Reading a nanobody interface with a Segatella baroniae lipoprotein

A phenylalanine set between an aspartate and a glutamine marks a site of helices and loops on the target, a putative lipoprotein from Segatella baroniae. The binder is a nanobody of 125 residues. All structures and binding effects here are computed, and none has been tested by experiment.

Target sequence: MLFKQNIFLLSLFLLATSCGHSHGDGREKVLDGFADAYFNYDFQTAAQFCSPESSKWLRYEASQMTQADVDRLASKGFGAAHSIVDVENLSDSLAQYTLDVNDYYATAALDSVGRVVDHMLFKVSLRRRNNNWEVVLDSPLRPYKPYQNK

Starting nanobody: EVQLQASGGGFVQPGGSLRLSCAASGYDFEGYSLGWFRQAPGKEREFVSAILGYSPSLTYYADSVKGRFTISRDNSKNTVYLQMNSLRAEDTATYYCAPVPGVGFRPTAERYDYWGQGTQVTVSS

This is the structural model for those sequences.
Amino acid sequence: MLFKQNIFLLSLFLLATSCGHSHGDGREKVLDGFADAYFNYDFQTAAQFCSPESSKWLRYEASQMTQADVDRLASKGFGAAHSIVDVENLSDSLAQYTLDVNDYYATAALDSVGRVVDHMLFKVSLRRRNNNWEVVLDSPLRPYKPYQNK
Amino acid sequence: EVQLQASGGGFVQPGGSLRLSCAASGYDFEGYSLGWFRQAPGKEREFVSAILGYSPSLTYYADSVKGRFTISRDNSKNTVYLQMNSLRAEDTATYYCAPVPGVGFRPTAERYDYWGQGTQVTVSS
């Protein structure tokens, strides 16, 4: 039986833009699983990659969606994809990735009208606890503007 | 971690109604987005309807069932329902419930390792 879970698996055509970052075997799988879910508004799956205290921010993001957002997402044709464009290893147990998210649907709450955008950058933090990596959210993810002093 | 069981299928005449149930067991039922899929003999499994987890209770329908089918959930019973009205012969299929991924694209049946038995709906005069 030939099944397609959703079109975003076809849009998950991941370019190997992370070549040259051959580190953390479980860390980037957690990041990828989170990003594939989160940026496609699958918050229940995204929660499985996060620290328990992060789930309130996933619920917050879900509460910001409208039926118009859902209808636009359903008609989009392709899911959002991501690539890693930077990583900072802040400690042995803390890392921050910068992701370029393509074909990202920005909800009306974020973009005033709700629309698909070609690129949007996000920083995503991961923490290691008990030899397992997890995403940590201390706020809703917001677009990262690469021009920053410091 | 969520286990899903579809039921409520049956034999019905065209124009009739049925209500399907999808009972879930698991500790975070309210957070799951759940959907209905169907497969007729000789055809690929296709998406029917979904209801999103976490409030608000947002819904989505395949064009072929809009206006005739209504998805709903009762979190106190850990159950999702599909009310099917104005049934047609082409609605004959085995109906399955499953967790759905997000709605960032058109929901389709994809790579579920286990669908369970499903519940048979047969619409015939």

Numbering runs sequentially along each chain, not by an antibody scheme. Mutations are always in the binder. Each variant is made from and compared with the working design, the best so far, which is initially the starting nanobody.

L52K places lysine in the binder's CDR2 loop, where Leu52 rests against target Val70. Does this variant hold the target more tightly?

Prediction: Seemingly not; its grip loosens. No reliable bound arrangement emerges, possibly because a charged side chain is a poor partner for nonpolar valine.

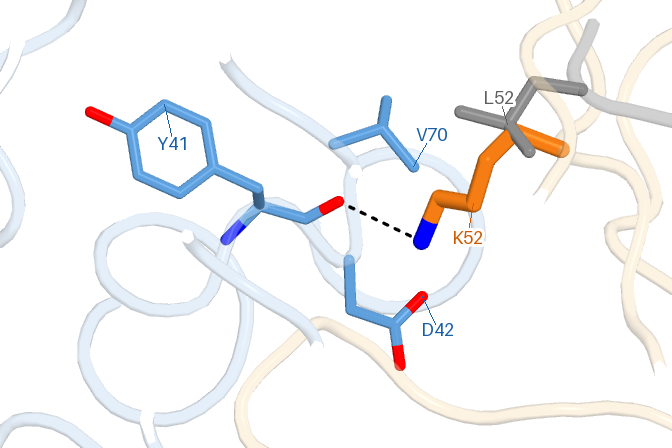
L52K near target Tyr41, Asp42 and Val70, with the old side chain gray, the new one orange and target residues blue. Each close-up shows one of several predicted models, with close polar atoms joined by dashes; the text goes by what most predictions agree on, which may be fewer bonds.

Y54T shortens Tyr54 in CDR2, which lies against target Phe43, Arg59 and Ala62. Does this variant retain less affinity than the working design?

Prediction: Yes, it is expected to retain less. Its placement is uncertain, but threonine probably cannot cover the surface that the aromatic ring spans.

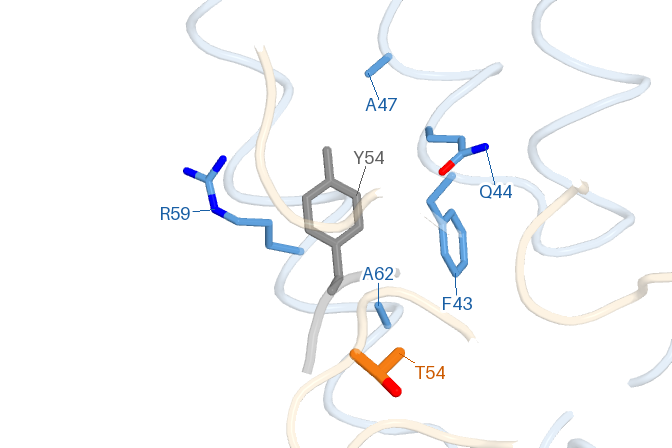
Y54T laid onto the earlier pose, near target Phe43, Arg59 and Ala62.

Y54D replaces the same ring, beside target Phe43, Arg59 and Ala62, with aspartate. Is it likely to harm binding?

Prediction: Yes, likely harmful. No dependable contacts can be assigned. Any attraction to Arg59 apparently fails to make up for losing the ring and bringing a charge near Phe43.

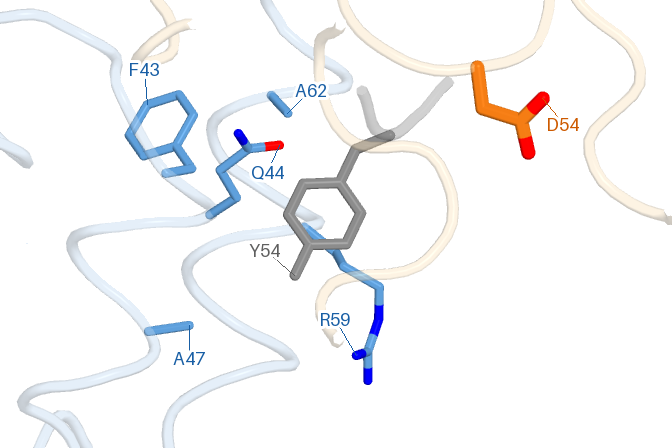
Y54D laid onto the earlier pose, beside target Phe43, Arg59 and Ala62.

S33P changes Ser33 in CDR1, whose backbone hydrogen-bonds to target Gln44. Does this variant hold on more tightly?

Prediction: Seemingly not; its hold weakens. The modelled complex is uncertain. Proline lacks an amide hydrogen and restricts the backbone, and either property could disturb that bond.

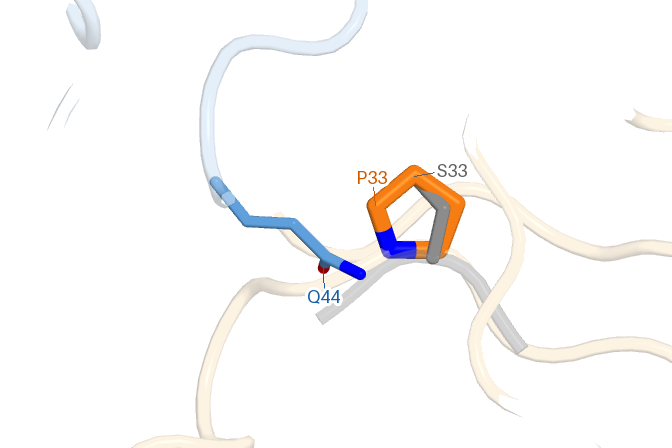
S33P overlaid on the earlier pose, with target Gln44.

L58Y+R106L changes binder Leu58, nestled against target Met65, Thr66, Gln67 and Val70, and Arg106 in CDR3, which grazes target Gly77. Does the pair leave less affinity?

Prediction: Yes, computed affinity falls, with no trustworthy docking position. Tyrosine may fit poorly where leucine sits, but the two mutations cannot be judged separately.

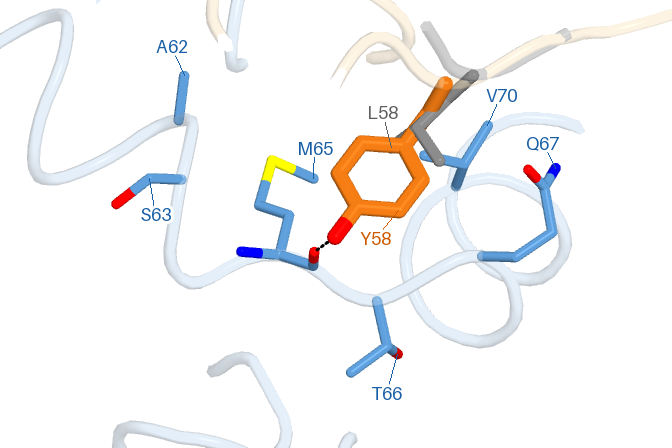
L58Y among target Met65, Thr66, Gln67 and Val70.

G31Q+Y32L alters CDR1 at target Gln44, which Gly31 brushes and Tyr32 both leans on and hydrogen-bonds through its backbone. Is this likely to hurt binding?

Prediction: Yes, it likely does, and the new contacts are unresolved. Losing either glycine's flexibility or tyrosine's broad face could be responsible.

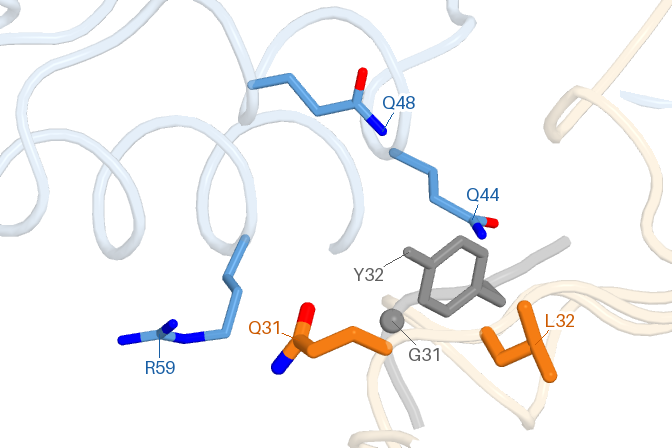
G31Q+Y32L near target Gln44, Gln48 and Arg59.

Y112G strips the side chain from Tyr112, a CDR3 residue with no lasting target contact. Does this variant grip more tightly?

Prediction: Seemingly not; its grip stays similar. Gly112 also makes no lasting contact, though the binder shifts and its Tyr54 loses touch with target Ala62. The ring at 112 appears dispensable, but the starting nanobody remains the working design.

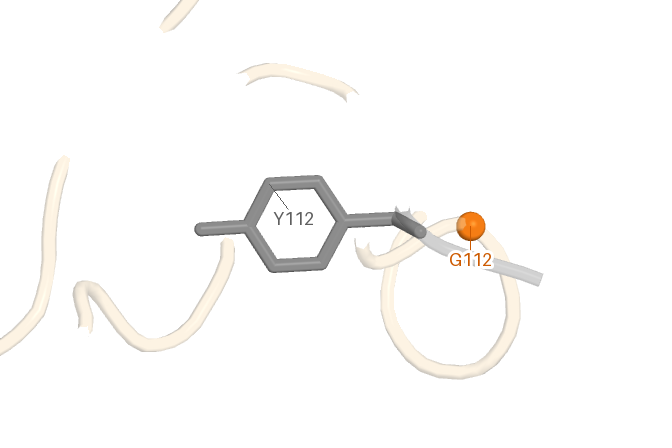
Y112G with the old binder laid onto the new pose and no target residue near enough to draw.

S55N lengthens Ser55 in CDR2, which only skims target Ala62 and Ser63. Does this variant retain less affinity?

Prediction: No, it is expected to hold more. Asn55 forms a hydrogen bond to the backbone of Ala62, suggesting that its amide bridges a gap too wide for serine. S55N enters the working design.

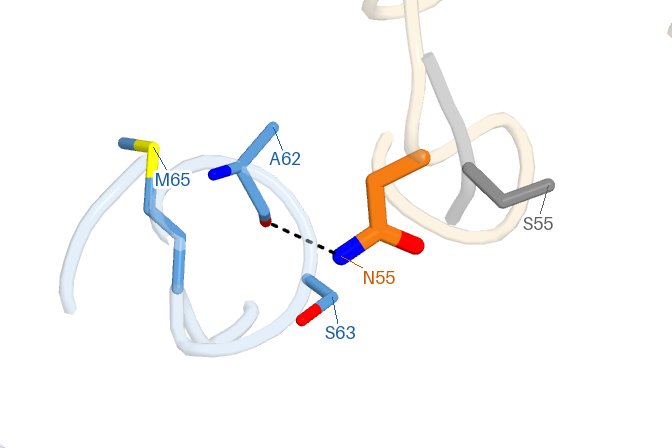
S55N beside target Ala62, Ser63 and Met65.

E30P puts proline in place of Glu30, a CDR1 residue without a consistent target partner. Is it likely to harm binding?

Prediction: Yes, likely harmful, and the binder finds no reliable placement. Contacts do not explain this; proline may distort the loop.

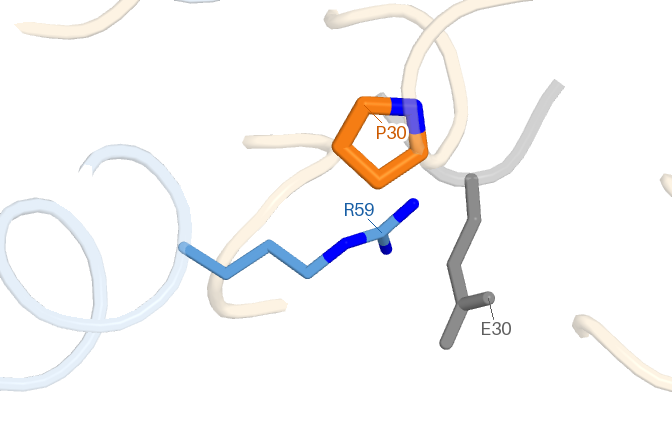
E30P laid onto the earlier pose, with target Arg59.

Y54Q substitutes glutamine for Tyr54, which now rests on target Phe43 and Arg59. Does this variant hold the target more tightly?

Prediction: Seemingly not; its grip loosens greatly. No convincing complex emerges. Together with the threonine and aspartate results, this suggests that smaller polar groups cannot stand in for the ring.

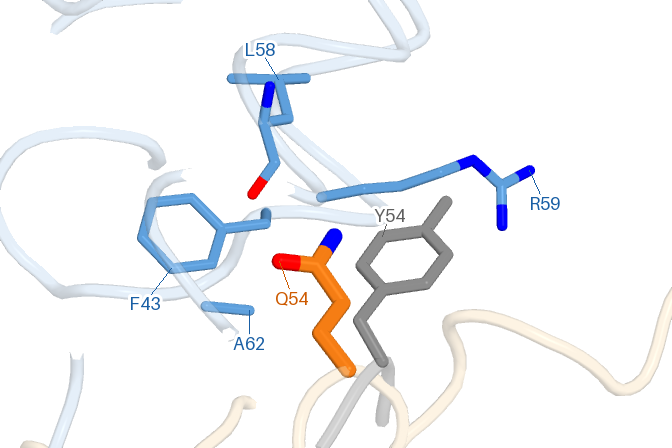
Y54Q overlaid on the earlier pose, near target Phe43, Leu58 and Arg59.

Y54W offers target Phe43 and Arg59 a tryptophan in place of that tyrosine. Does this variant keep less affinity than the working design?

Prediction: No, its modelled affinity rises. Trp54 keeps both partners and also reaches target Leu58, so its larger ring system probably fills this patch more completely. Y54W joins S55N in the working design.

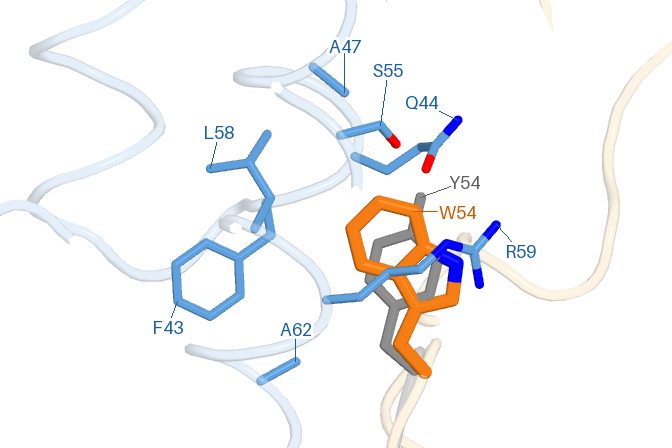
Y54W among target Phe43, Gln44, Leu58 and Arg59.

Y32E+G102Y changes Tyr32, lying against target Gln44, and Gly102 in CDR3, in glancing contact with target Asn40, Tyr41 and Asp42. Is the pair likely to be harmful?

Prediction: Yes, binding likely suffers. Yet Glu32 stays against Gln44 and adds hydrogen bonds to it, while Tyr102 meets Tyr41. These contacts do not explain the loss. Removing water from glutamate or crowding the glycine position might cost more than they repay.

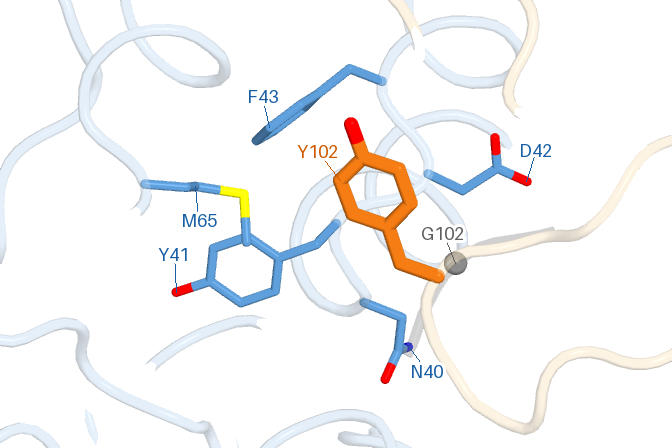
G102Y near target Asn40, Tyr41 and Asp42.

S33T+P101T puts threonine at Ser33, now without a stable target contact, and at Pro101 in CDR3, which just reaches target Asp42. Does this variant hold on more tightly?

Prediction: Seemingly yes, by a wide margin. Thr101 settles against Asp42, while Thr33 has no regular partner. Elsewhere, binder Leu52 gains contact with target Val70, and binder Tyr60 with Val70 and Asp71. Replacing proline may let the binder seat better, but Thr33 could help indirectly, so neither earns sole credit. Both are carried forward.

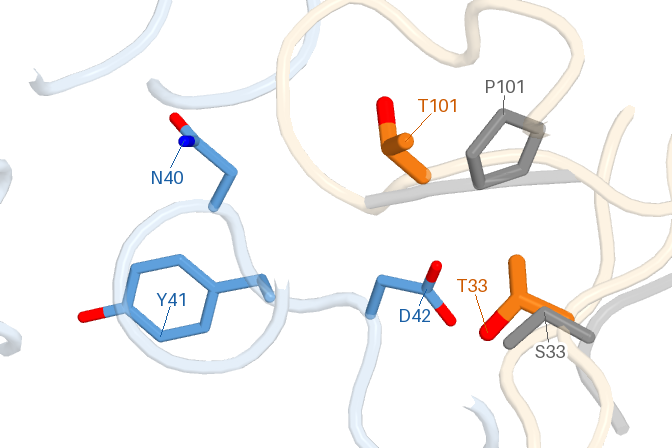
S33T+P101T with target Asn40, Tyr41 and Asp42.

F105W enlarges Phe105 in CDR3, which covers target Val70 and Ala74. Does this variant retain less affinity?

Prediction: No, it is expected to retain about the same. Trp105 touches the same residues, while binder Val103 loses its backbone hydrogen bond with target Asn40. The extra bulk seems to offer no net benefit, and Phe105 stays.

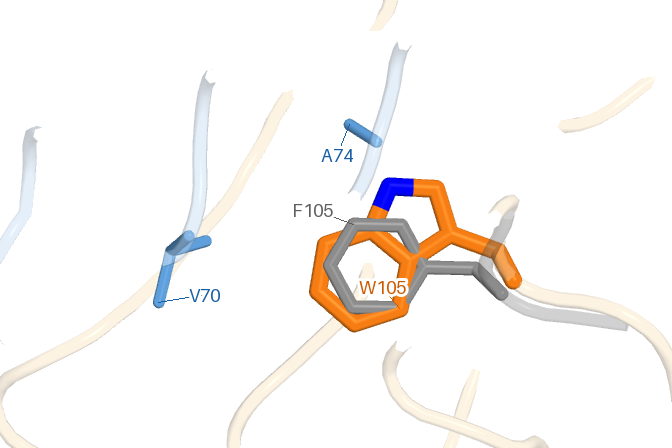
F105W beside target Val70 and Ala74.

N55W+V103Y replaces Asn55, hydrogen-bonded to the backbone of target Ala62, and Val103, which touches target Asn40 and Lys76 and shares a backbone hydrogen bond with Asn40. Is this likely to harm binding?

Prediction: Yes, likely very harmful. Trp55 loses the hydrogen bond and merely grazes target Arg59, Ala62 and Ser63. Tyr103 contacts target Asn40, Lys76, Phe78 and Gly79 but loses the backbone bond. Binder Trp54 and Pro56 gain contacts with Ala62 and Ser63 respectively, yet binder Leu58 leaves target Gln67, and binder Gly102 loses its backbone bond with target Tyr41. The added bulk may trade well-aligned bonds for less useful packing, though either mutation could be the cause.

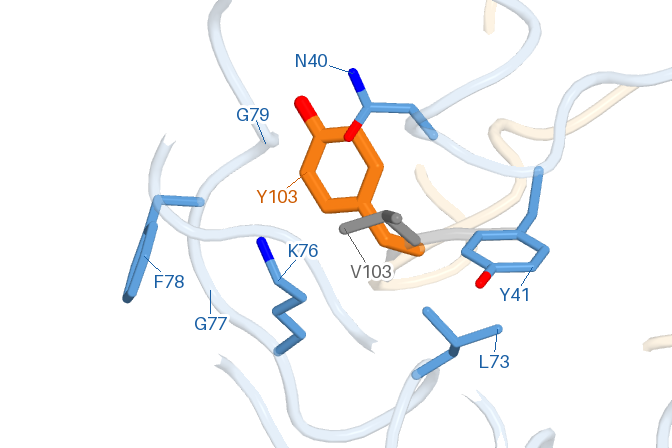
V103Y among target Asn40, Lys76, Phe78 and Gly79.

T101A trims Thr101, which sits against target Asp42. Does this variant hold the target more tightly?

Prediction: Seemingly not; its grip stays similar. Ala101 only brushes target Asn40, Tyr41 and Asp42. Threonine's contact therefore looks nonessential, and the earlier gain may owe more to removing proline or adding Thr33. The working design keeps Thr101.

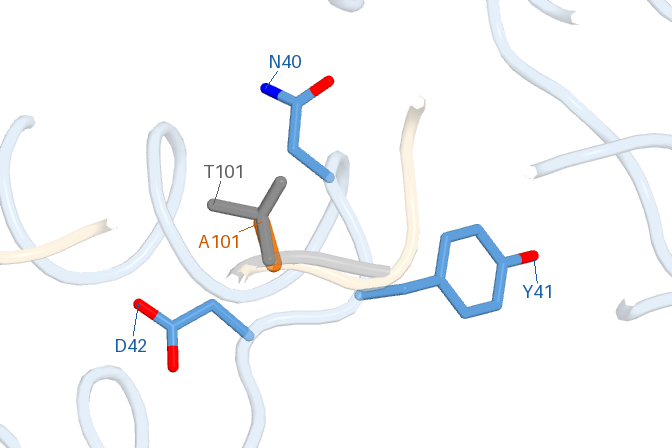
T101A near target Asn40, Tyr41 and Asp42.

The best design overall is S33T+Y54W+N55 in composition, with Thr101 completing it: written as mutations of the start, S33T+Y54W+S55N+P101T. It is predicted to bind far better than the starting nanobody, and its interface is modelled with confidence.

Final sequence: EVQLQASGGGFVQPGGSLRLSCAASGYDFEGYTLGWFRQAPGKEREFVSAILGWNPSLTYYADSVKGRFTISRDNSKNTVYLQMNSLRAEDTATYYCAPVTGVGFRPTAERYDYWGQGTQVTVSS

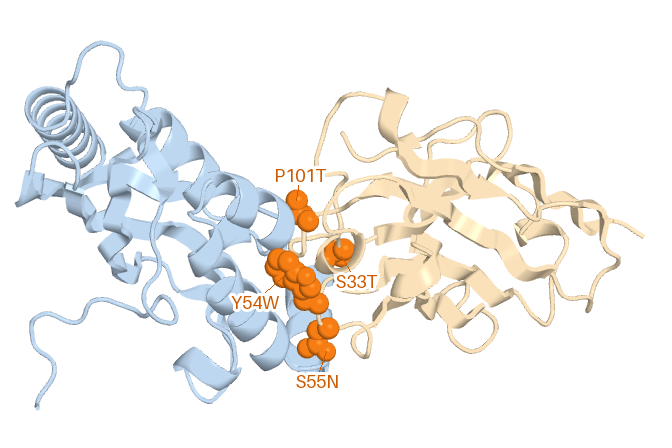
The final complex, with the target pale blue, the binder pale orange and side chains that differ from the start as orange spheres.

For this target, the predictions favor a large aromatic residue at binder position 54, best of those tried being tryptophan, against target Phe43, Gln44, Leu58 and Arg59. Next to it they favor asparagine at 55, bonding to the backbone of target Ala62. The helical surface around target Val70 appears to suit the nonpolar and aromatic side chains of binder Leu52, Leu58, Tyr60 and Phe105, while binder Tyr32 covers target Gln44.

In CDR3, the modelled interface leans on backbone geometry. Binder Gly102 bonds with the backbone of target Asn40 and Tyr41, binder Val103 with Asn40, binder Gly104 with Leu73, and binder Arg106 with Lys76 and Gly77. With Thr33 present, threonine and alanine serve about equally at 101.

The predictions argue against lysine at 52, smaller polar residues at 54, and proline at 30 or 33. Bulkier residues at 55, 58, 102 and 103, and replacements for Tyr32, also look unfavorable, though that evidence comes only from paired mutations. Overall, they favor added bulk where it extends existing packing, as at 54, while the hydrogen bonds to the target's backbone stay intact.